The target was a DUF2911 domain-containing protein from Cytophagales.

Target sequence: MNQLTTVFLIFLFSSTLNVFAQEAVTPRLSPLEVKTVKNEDSYVKVTYSRPHKRDRIIFGDLVPYGKVWRLGANEATEITITEDIKMAGRDLEAGTYSLFAIPQEDKWTIIVNKELGLWGAYNYNKENDLMRFDVPTSETKETWEAFTIDFEQRQDKTYMTMSWDKTKVSIPIDFQISE

Starting minibinder: DKIAELKKLDFRSPEYQKLAIEIMKETVDEYKKRGIKPTRKLFQAFDDIMERGGIKEDEEIEKIFKKMAQ

The two are predicted to dock like this:
């Protein structure tokens, strides 16, 4: 391949990237979201992209059962914890982690993983898993159009909730008590 | 060329989906051939096309993304 052919091919790929870049000038179809909760000196932050259902079937179709899912769109979901906590009864040290799930019809397996900066779950590596635990699903009355991670406080307990379509999971978060 | 043809198609049509996937595959193959590392901007552009067109990720598309992420 001569230099003229090489330069021409590079120019073609640059044009392709420009077309896609013009498409991406508009706001993301799955907007980036940051959710936080604070308890005394403990701060928890989740950063994720929020896909929308539209006319699609979500769990069991768009999001297959039994496969690792990025808990959102685009980049893998990440959680930052400023003080040690318990997540679903398990000790989790302060730090930043990726979150994944393996959805099943009646439960999700939640995965906390040490590797950061991942796009989707394409390079997910089980060897970097810190913990896995199951949480049961529940059915919501209303359809959640956008995948939503939020924090609910119920009496003296905090839950990290994840809702999309008619499926919801609740993950108990126990903050370290300072007395 | 394929890029000009893509711009003419309805982005929700099967024709758009087929051509978009073909372009994505060729782009990734050329990046690998030349040793060019895909950027997050390219990942975002591919995801935007998938989501805008309602393109369901199948085994072929998963291979494209895995190859891009290597």

All structures and binding outcomes described here were computational predictions, and none was measured.

The first variant carried I3A+K41D+A69L, and computed binding went up. In the binder's first helix, A3 kept the isoleucine's contacts with target S15 and V19 but let go of T16. In helix 4, L69 lay against target Y122, replacing a backbone hydrogen bond to N123, while position 41 stayed peripheral. The binder also shifted, and its D48 and E51 gained hydrogen bonds to the target backbone at L29 and H52, respectively. Leucine suits an aromatic neighbor, but no single mutation could be credited. This variant became the template, the best design so far and the basis for further mutations.

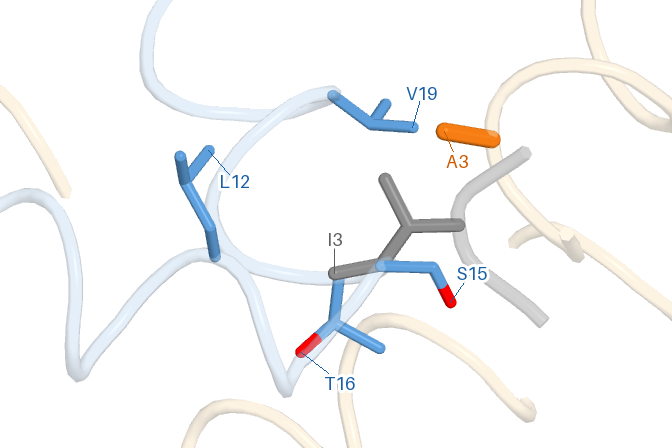
I3A is shown near target S15, T16 and V19, with the old side chain in gray, the new one in orange and target residues in blue. Dashes in these pictures mark polar contacts in a single prediction; the discussion ignores those that don't recur across predictions.

With M24A+D48Q+I49M, computed binding went down sharply, and no reliable placement of the binder emerged. In the template, D48 of helix 3 had hydrogen-bonded to the backbone of target L29, I49 had rested on target F20, and M24 had grazed that same ring. A longer side chain at 48 may have overshot the backbone, or the hydrophobic fit around F20 may have suffered.

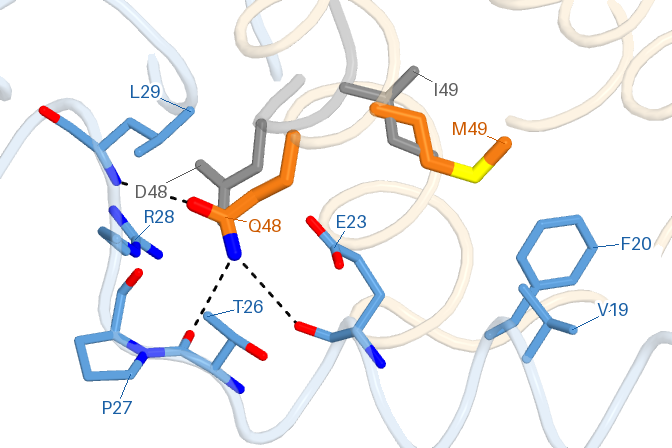
D48Q and I49M are shown with target F20, E23 and L29.

A3L+R52S also sent computed binding far down. The binder moved, and L3 found no consistent partner where alanine had met target S15 and V19. In helix 3, R52 had lain along target L29, which the short serine hardly reached, and binder D48 lost its backbone hydrogen bond there. Arginine's long aliphatic stem was probably useful as a packing surface.

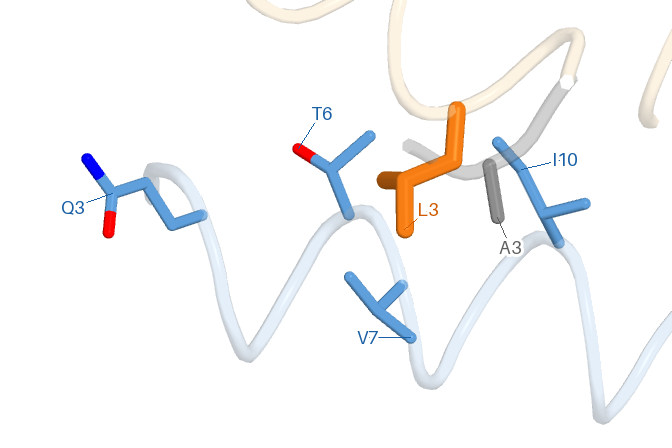
A3L is shown near target Q3, T6, V7 and I10, with the old binder superimposed on the new pose.

Computed binding fell steeply for R40K+F46L, leaving the binding mode uncertain. Both positions belong to helix 3: R40 had formed a salt bridge with target E75 and leaned on W119, and F46 had met target F20. Lysine keeps the charge but lacks the flat guanidinium group that suits a tryptophan, and leucine gives up an aromatic ring. Either loss could have mattered.

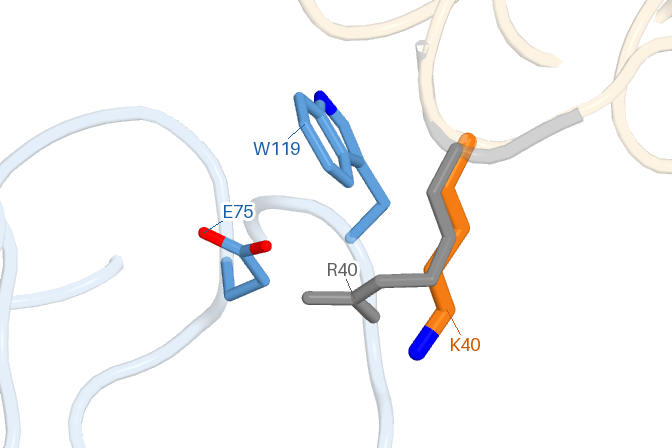
R40K is shown with target E75 and W119.

R34I+L42F+E51D lowered computed binding. Binder position 34 remained marginal, and F42 contacted target F20 as the leucine had. The clearest change was at 51 in helix 3, where glutamate had hydrogen-bonded to target S30 and the H52 backbone and paired with R54. Aspartate formed salt bridges with R54 and R56 but lost the S30 and H52 bonds, and binder D48 again let go of the L29 backbone. The site appeared to need reach as well as charge.

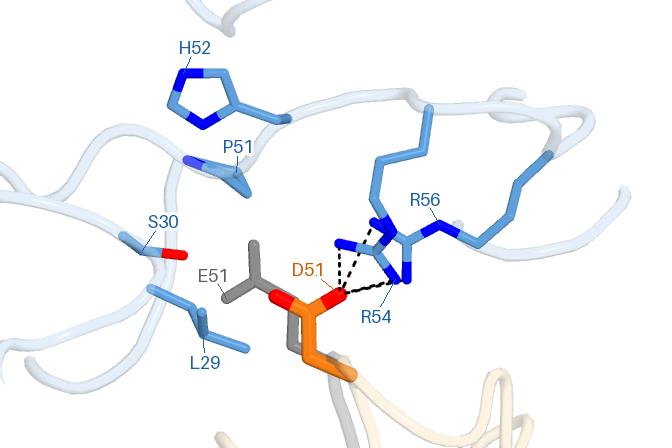
E51D is shown with target S30, H52, R54 and R56.

For M24F+A45G+D47S, the drop in computed binding was large. D47, in helix 3, had made a salt bridge with target R70 and hydrogen bonds with N74 and W119; serine only brushed the latter two. The backbone hydrogen bonds from binder D48 and E51 also disappeared. F24 made fuller contact with target F20, while G45 stayed at the margin. Losing the aspartate's network was a plausible cause, although glycine may also have destabilized the helix.

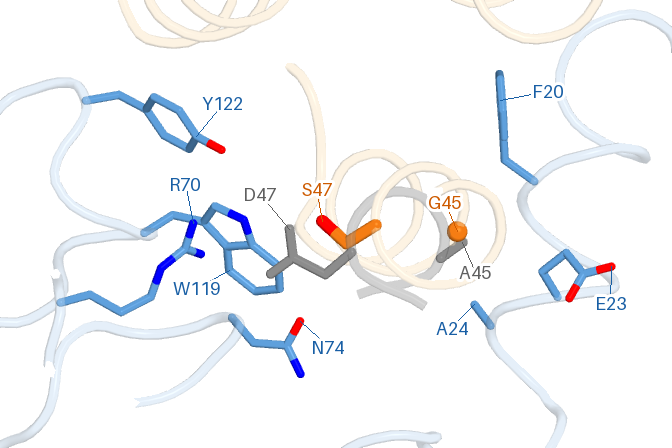
D47S and A45G are shown with target F20, E23, R70, N74 and W119.

The variant R40Y+F43R+D48E took computed binding down a long way, and the complex could not be modelled with confidence. It altered both R40 and F43, which had lain against target W119, and lengthened the aspartate bonded to the target's L29 backbone. Replacing phenylalanine with arginine would also put a positive charge near target R70, a possible further penalty.

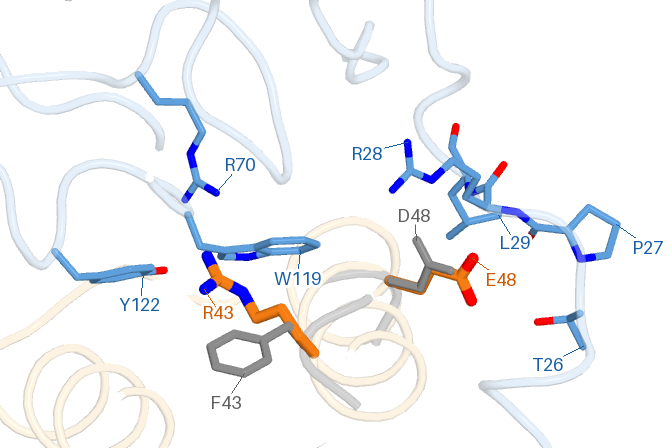
D48E and F43R are shown with target L29, R70 and W119, with the variant superimposed on the earlier design's pose.

Computed binding went down with K7Y+E26T. In helix 1, K7 had skimmed target Q22, and tyrosine only skimmed V19 instead. Position 26, in helix 2, had no lasting contact in either form. Elsewhere, binder D48 lost its bond to the target's L29 backbone and F65 its contact with W119. The mutated residues' own contacts did not explain the result.

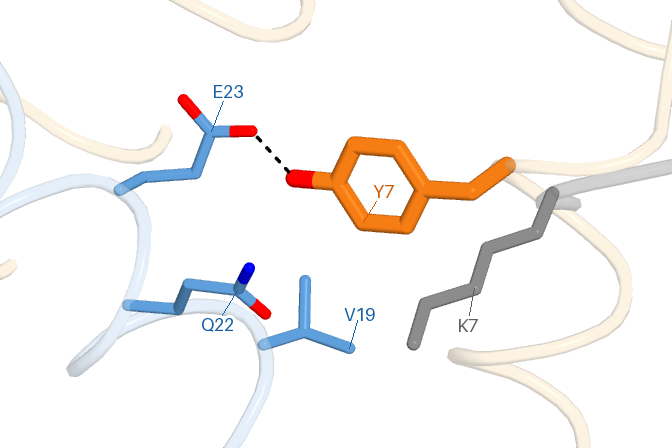
K7Y is shown with target V19, Q22 and E23.

Y31E+R34Q+E62R brought a steep fall in computed binding, with no dependable model of the complex. In helix 2, Y31 had rested against target L17 and R34 had just reached I10. In helix 4, E62 had paired with target K67. The variant thus put a charge at a hydrophobic contact and turned an attraction into a likely repulsion, and either could have been costly.

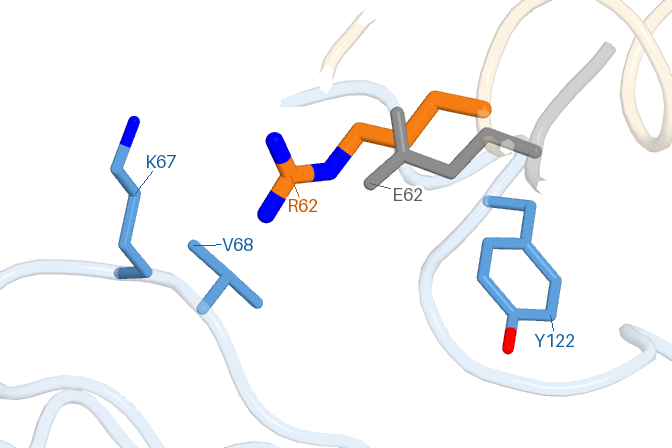
E62R is shown with target K67 and Y122.

With I23L+F43M, computed binding went up. L23, in helix 2, touched target T16 and F20 more lightly than isoleucine had, and M43 kept the contact with target W119. Elsewhere, binder R34 gained contacts with target F13 and the L9 backbone, and binder L69 reached W119. Flexible methionine may fit the indole well, and leucine favors a helix more than isoleucine does, but their contributions were not separated. This became the new template.

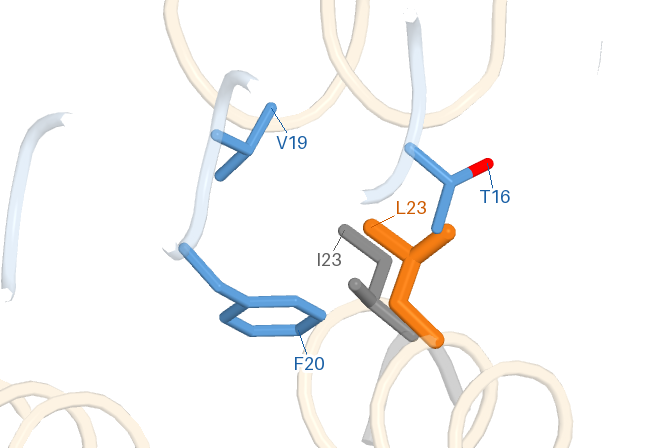
I23L is shown with target T16, V19 and F20.

T39S+D48N+G53S raised computed binding. Neither serine made a lasting target contact. N48 kept the aspartate's bond to the target's L29 backbone and added hydrogen bonds to E23 and the P27 backbone, though binder A3, K7 and R34 lost some contacts. Asparagine has the same length as aspartate but can donate hydrogen bonds, and it removes a negative charge beside target E23. That made it the likeliest source of the gain, and all three mutations passed into the template.

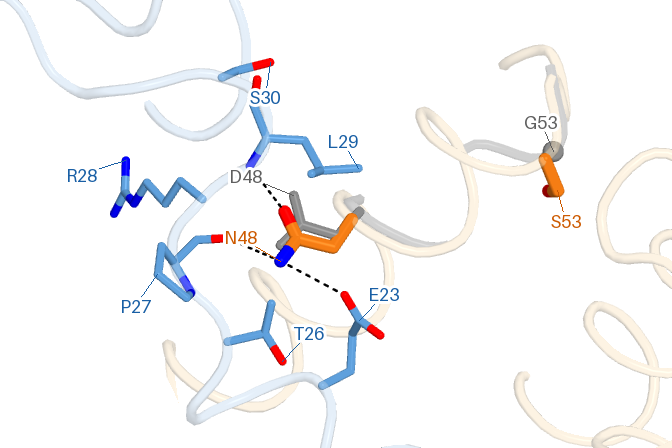
D48N and G53S are shown with target E23, P27 and L29.

Computed binding dropped heavily with I36F+A45G+E51R. R51 still touched target L29, but it lost the glutamate's hydrogen bonds and its salt bridge with R54, and it placed a positive charge near target R56 and R70. G45 retreated from target F20, E23 and A24, against which alanine now sat, and loop residue F36 only grazed target F13. Charge repulsion was the most obvious explanation, though probably not the only one.

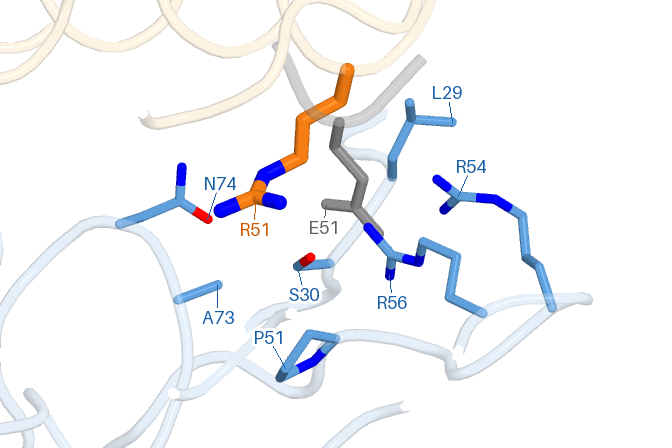
E51R is shown with target L29, S30, R54 and R56.

T27V+R40Y+E57Q likewise drove computed binding far down. Y40 stayed against target W119 but could not replace the salt bridge with E75. In the loop after helix 3, Q57 still hydrogen-bonded to target Y122, but its salt bridge with R70 became a neutral hydrogen bond. V27, in helix 2, kept target F20 and lost L17. Giving up both charge pairs together may have accounted for much of the decline.

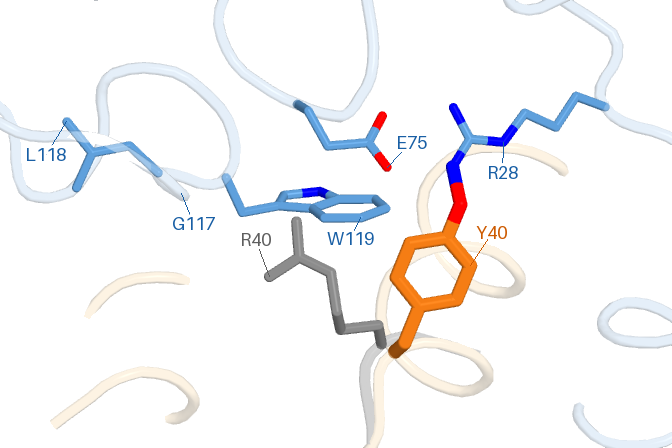
R40Y is shown with target E75 and W119.

For L23V+K66Y, computed binding went down. The shorter V23 still met target F20 but no longer T16. In helix 4, K66 had lain along target Y122, whereas tyrosine made only glancing contact with Y122 and N123. Binder N48 also lost its bonds to target E23 and the P27 backbone. Both replacements seemed to fit their surfaces less closely.

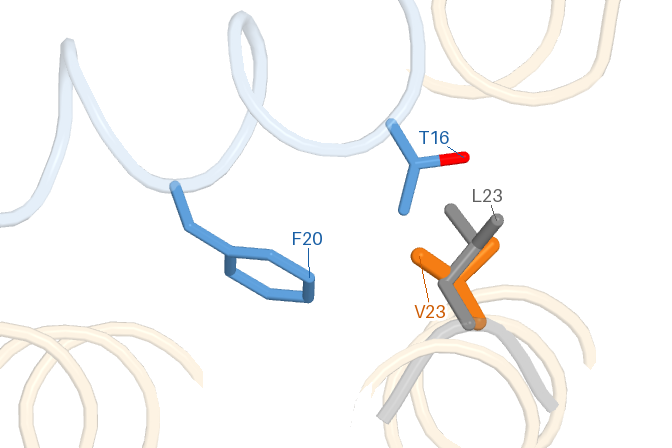
L23V is shown with target T16 and F20.

A3L+K66S reduced computed binding too. L3 contacted target V19 in place of S15, and binder D1 lost its hydrogen bond to S15. S66 no longer reached target Y122. Together with the earlier variants, this suggested that a small residue at 3 and lysine's long stem at 66 fitted best, although neither was tested alone.

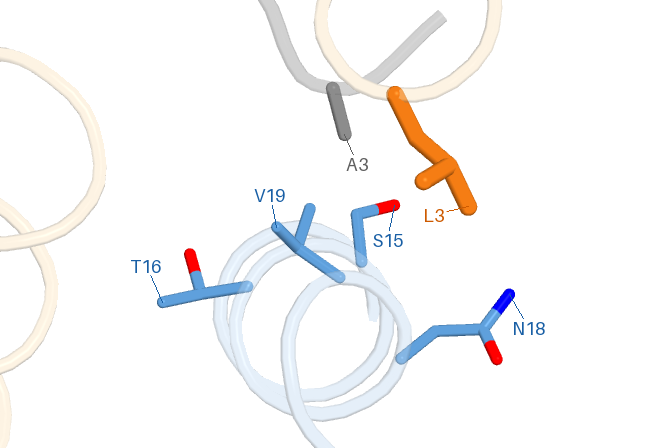
A3L is shown with target S15, T16 and V19.

L6M+E30A left computed binding essentially unchanged, and the template was retained. Position 6, in helix 1, only brushed target V19 with either side chain. In helix 2, alanine gave up most of the glutamate's contact with target F13. Binder E57 settled against target Y122, while the salt bridge from binder R40 to target E75 disappeared, so that pair did not look indispensable on its own.

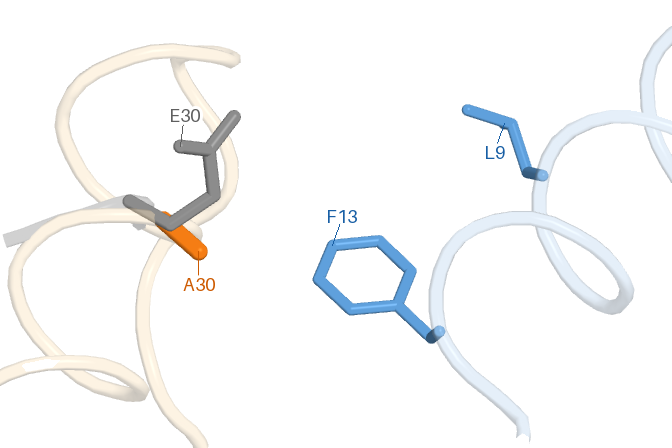
E30A is shown with target L9 and F13.

With K7Q+D41I+K56G, computed binding went down. Q7 and I41 made closer contact with target V19 and A24, respectively. However, glycine at loop position 56 removed the salt bridge with target D61, and binder N48 lost its contacts with target E23. The added packing apparently did not compensate for those polar interactions.

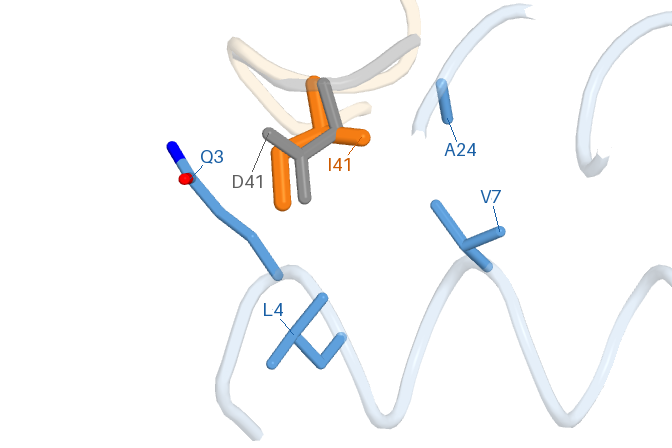
D41I is shown with target Q3, L4, V7 and A24.

The best design overall was therefore the template carrying I3A+I23L+T39S+K41D+F43M+D48N+G53S+A69L. Its computed binding was far above that of the starting design, and its interface was predicted with confidence.

Final minibinder: DKAAELKKLDFRSPEYQKLAIELMKETVDEYKKRGIKPSRDLMQAFDNIMERSGIKEDEEIEKIFKKMLQ

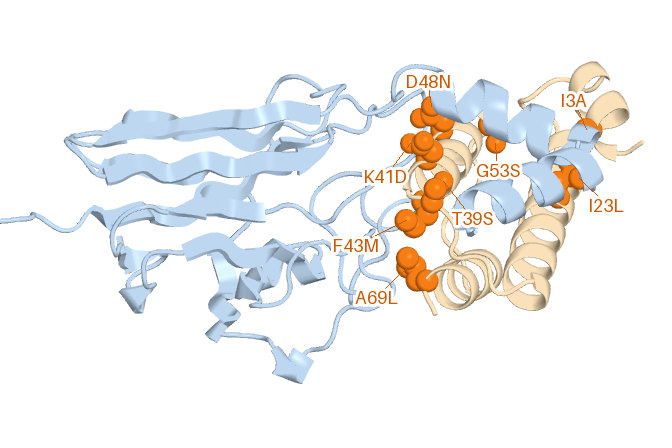
The whole final complex is shown with the target in pale blue, the binder in pale orange and the side chains that differ from the start as orange spheres.

Since mutations always came in groups, the preferences at individual positions remained inferences. The predictions favored a binder that used helix 3 as its main contact surface and covered the target's aromatic residues. Target F20 was surrounded by largely hydrophobic side chains, including binder L23, M24, L42, A45, F46 and I49. Target W119 was met by binder R40, M43, Q44 and F65, and target Y122 by F65, the stem of K66 and L69. Alanine was favored at binder position 3, beside target S15.

The polar sites favored matching both charge and length. These called for aspartate at binder 47 for target N74 and W119, asparagine at 48 for E23 and the P27 and L29 backbone, and glutamate at 51 for S30, H52 and R54. Binder R40, R52, K56, E57 and E62 complemented target E75, E23, D61, R70 and K67, respectively. The predictions argued against positive charges at binder 43, 51 or 62, longer side chains at 48, shortening 47, 51 or 52, glycine at 45 or 56, and trading polar contacts for extra bulk at the edge of the interface.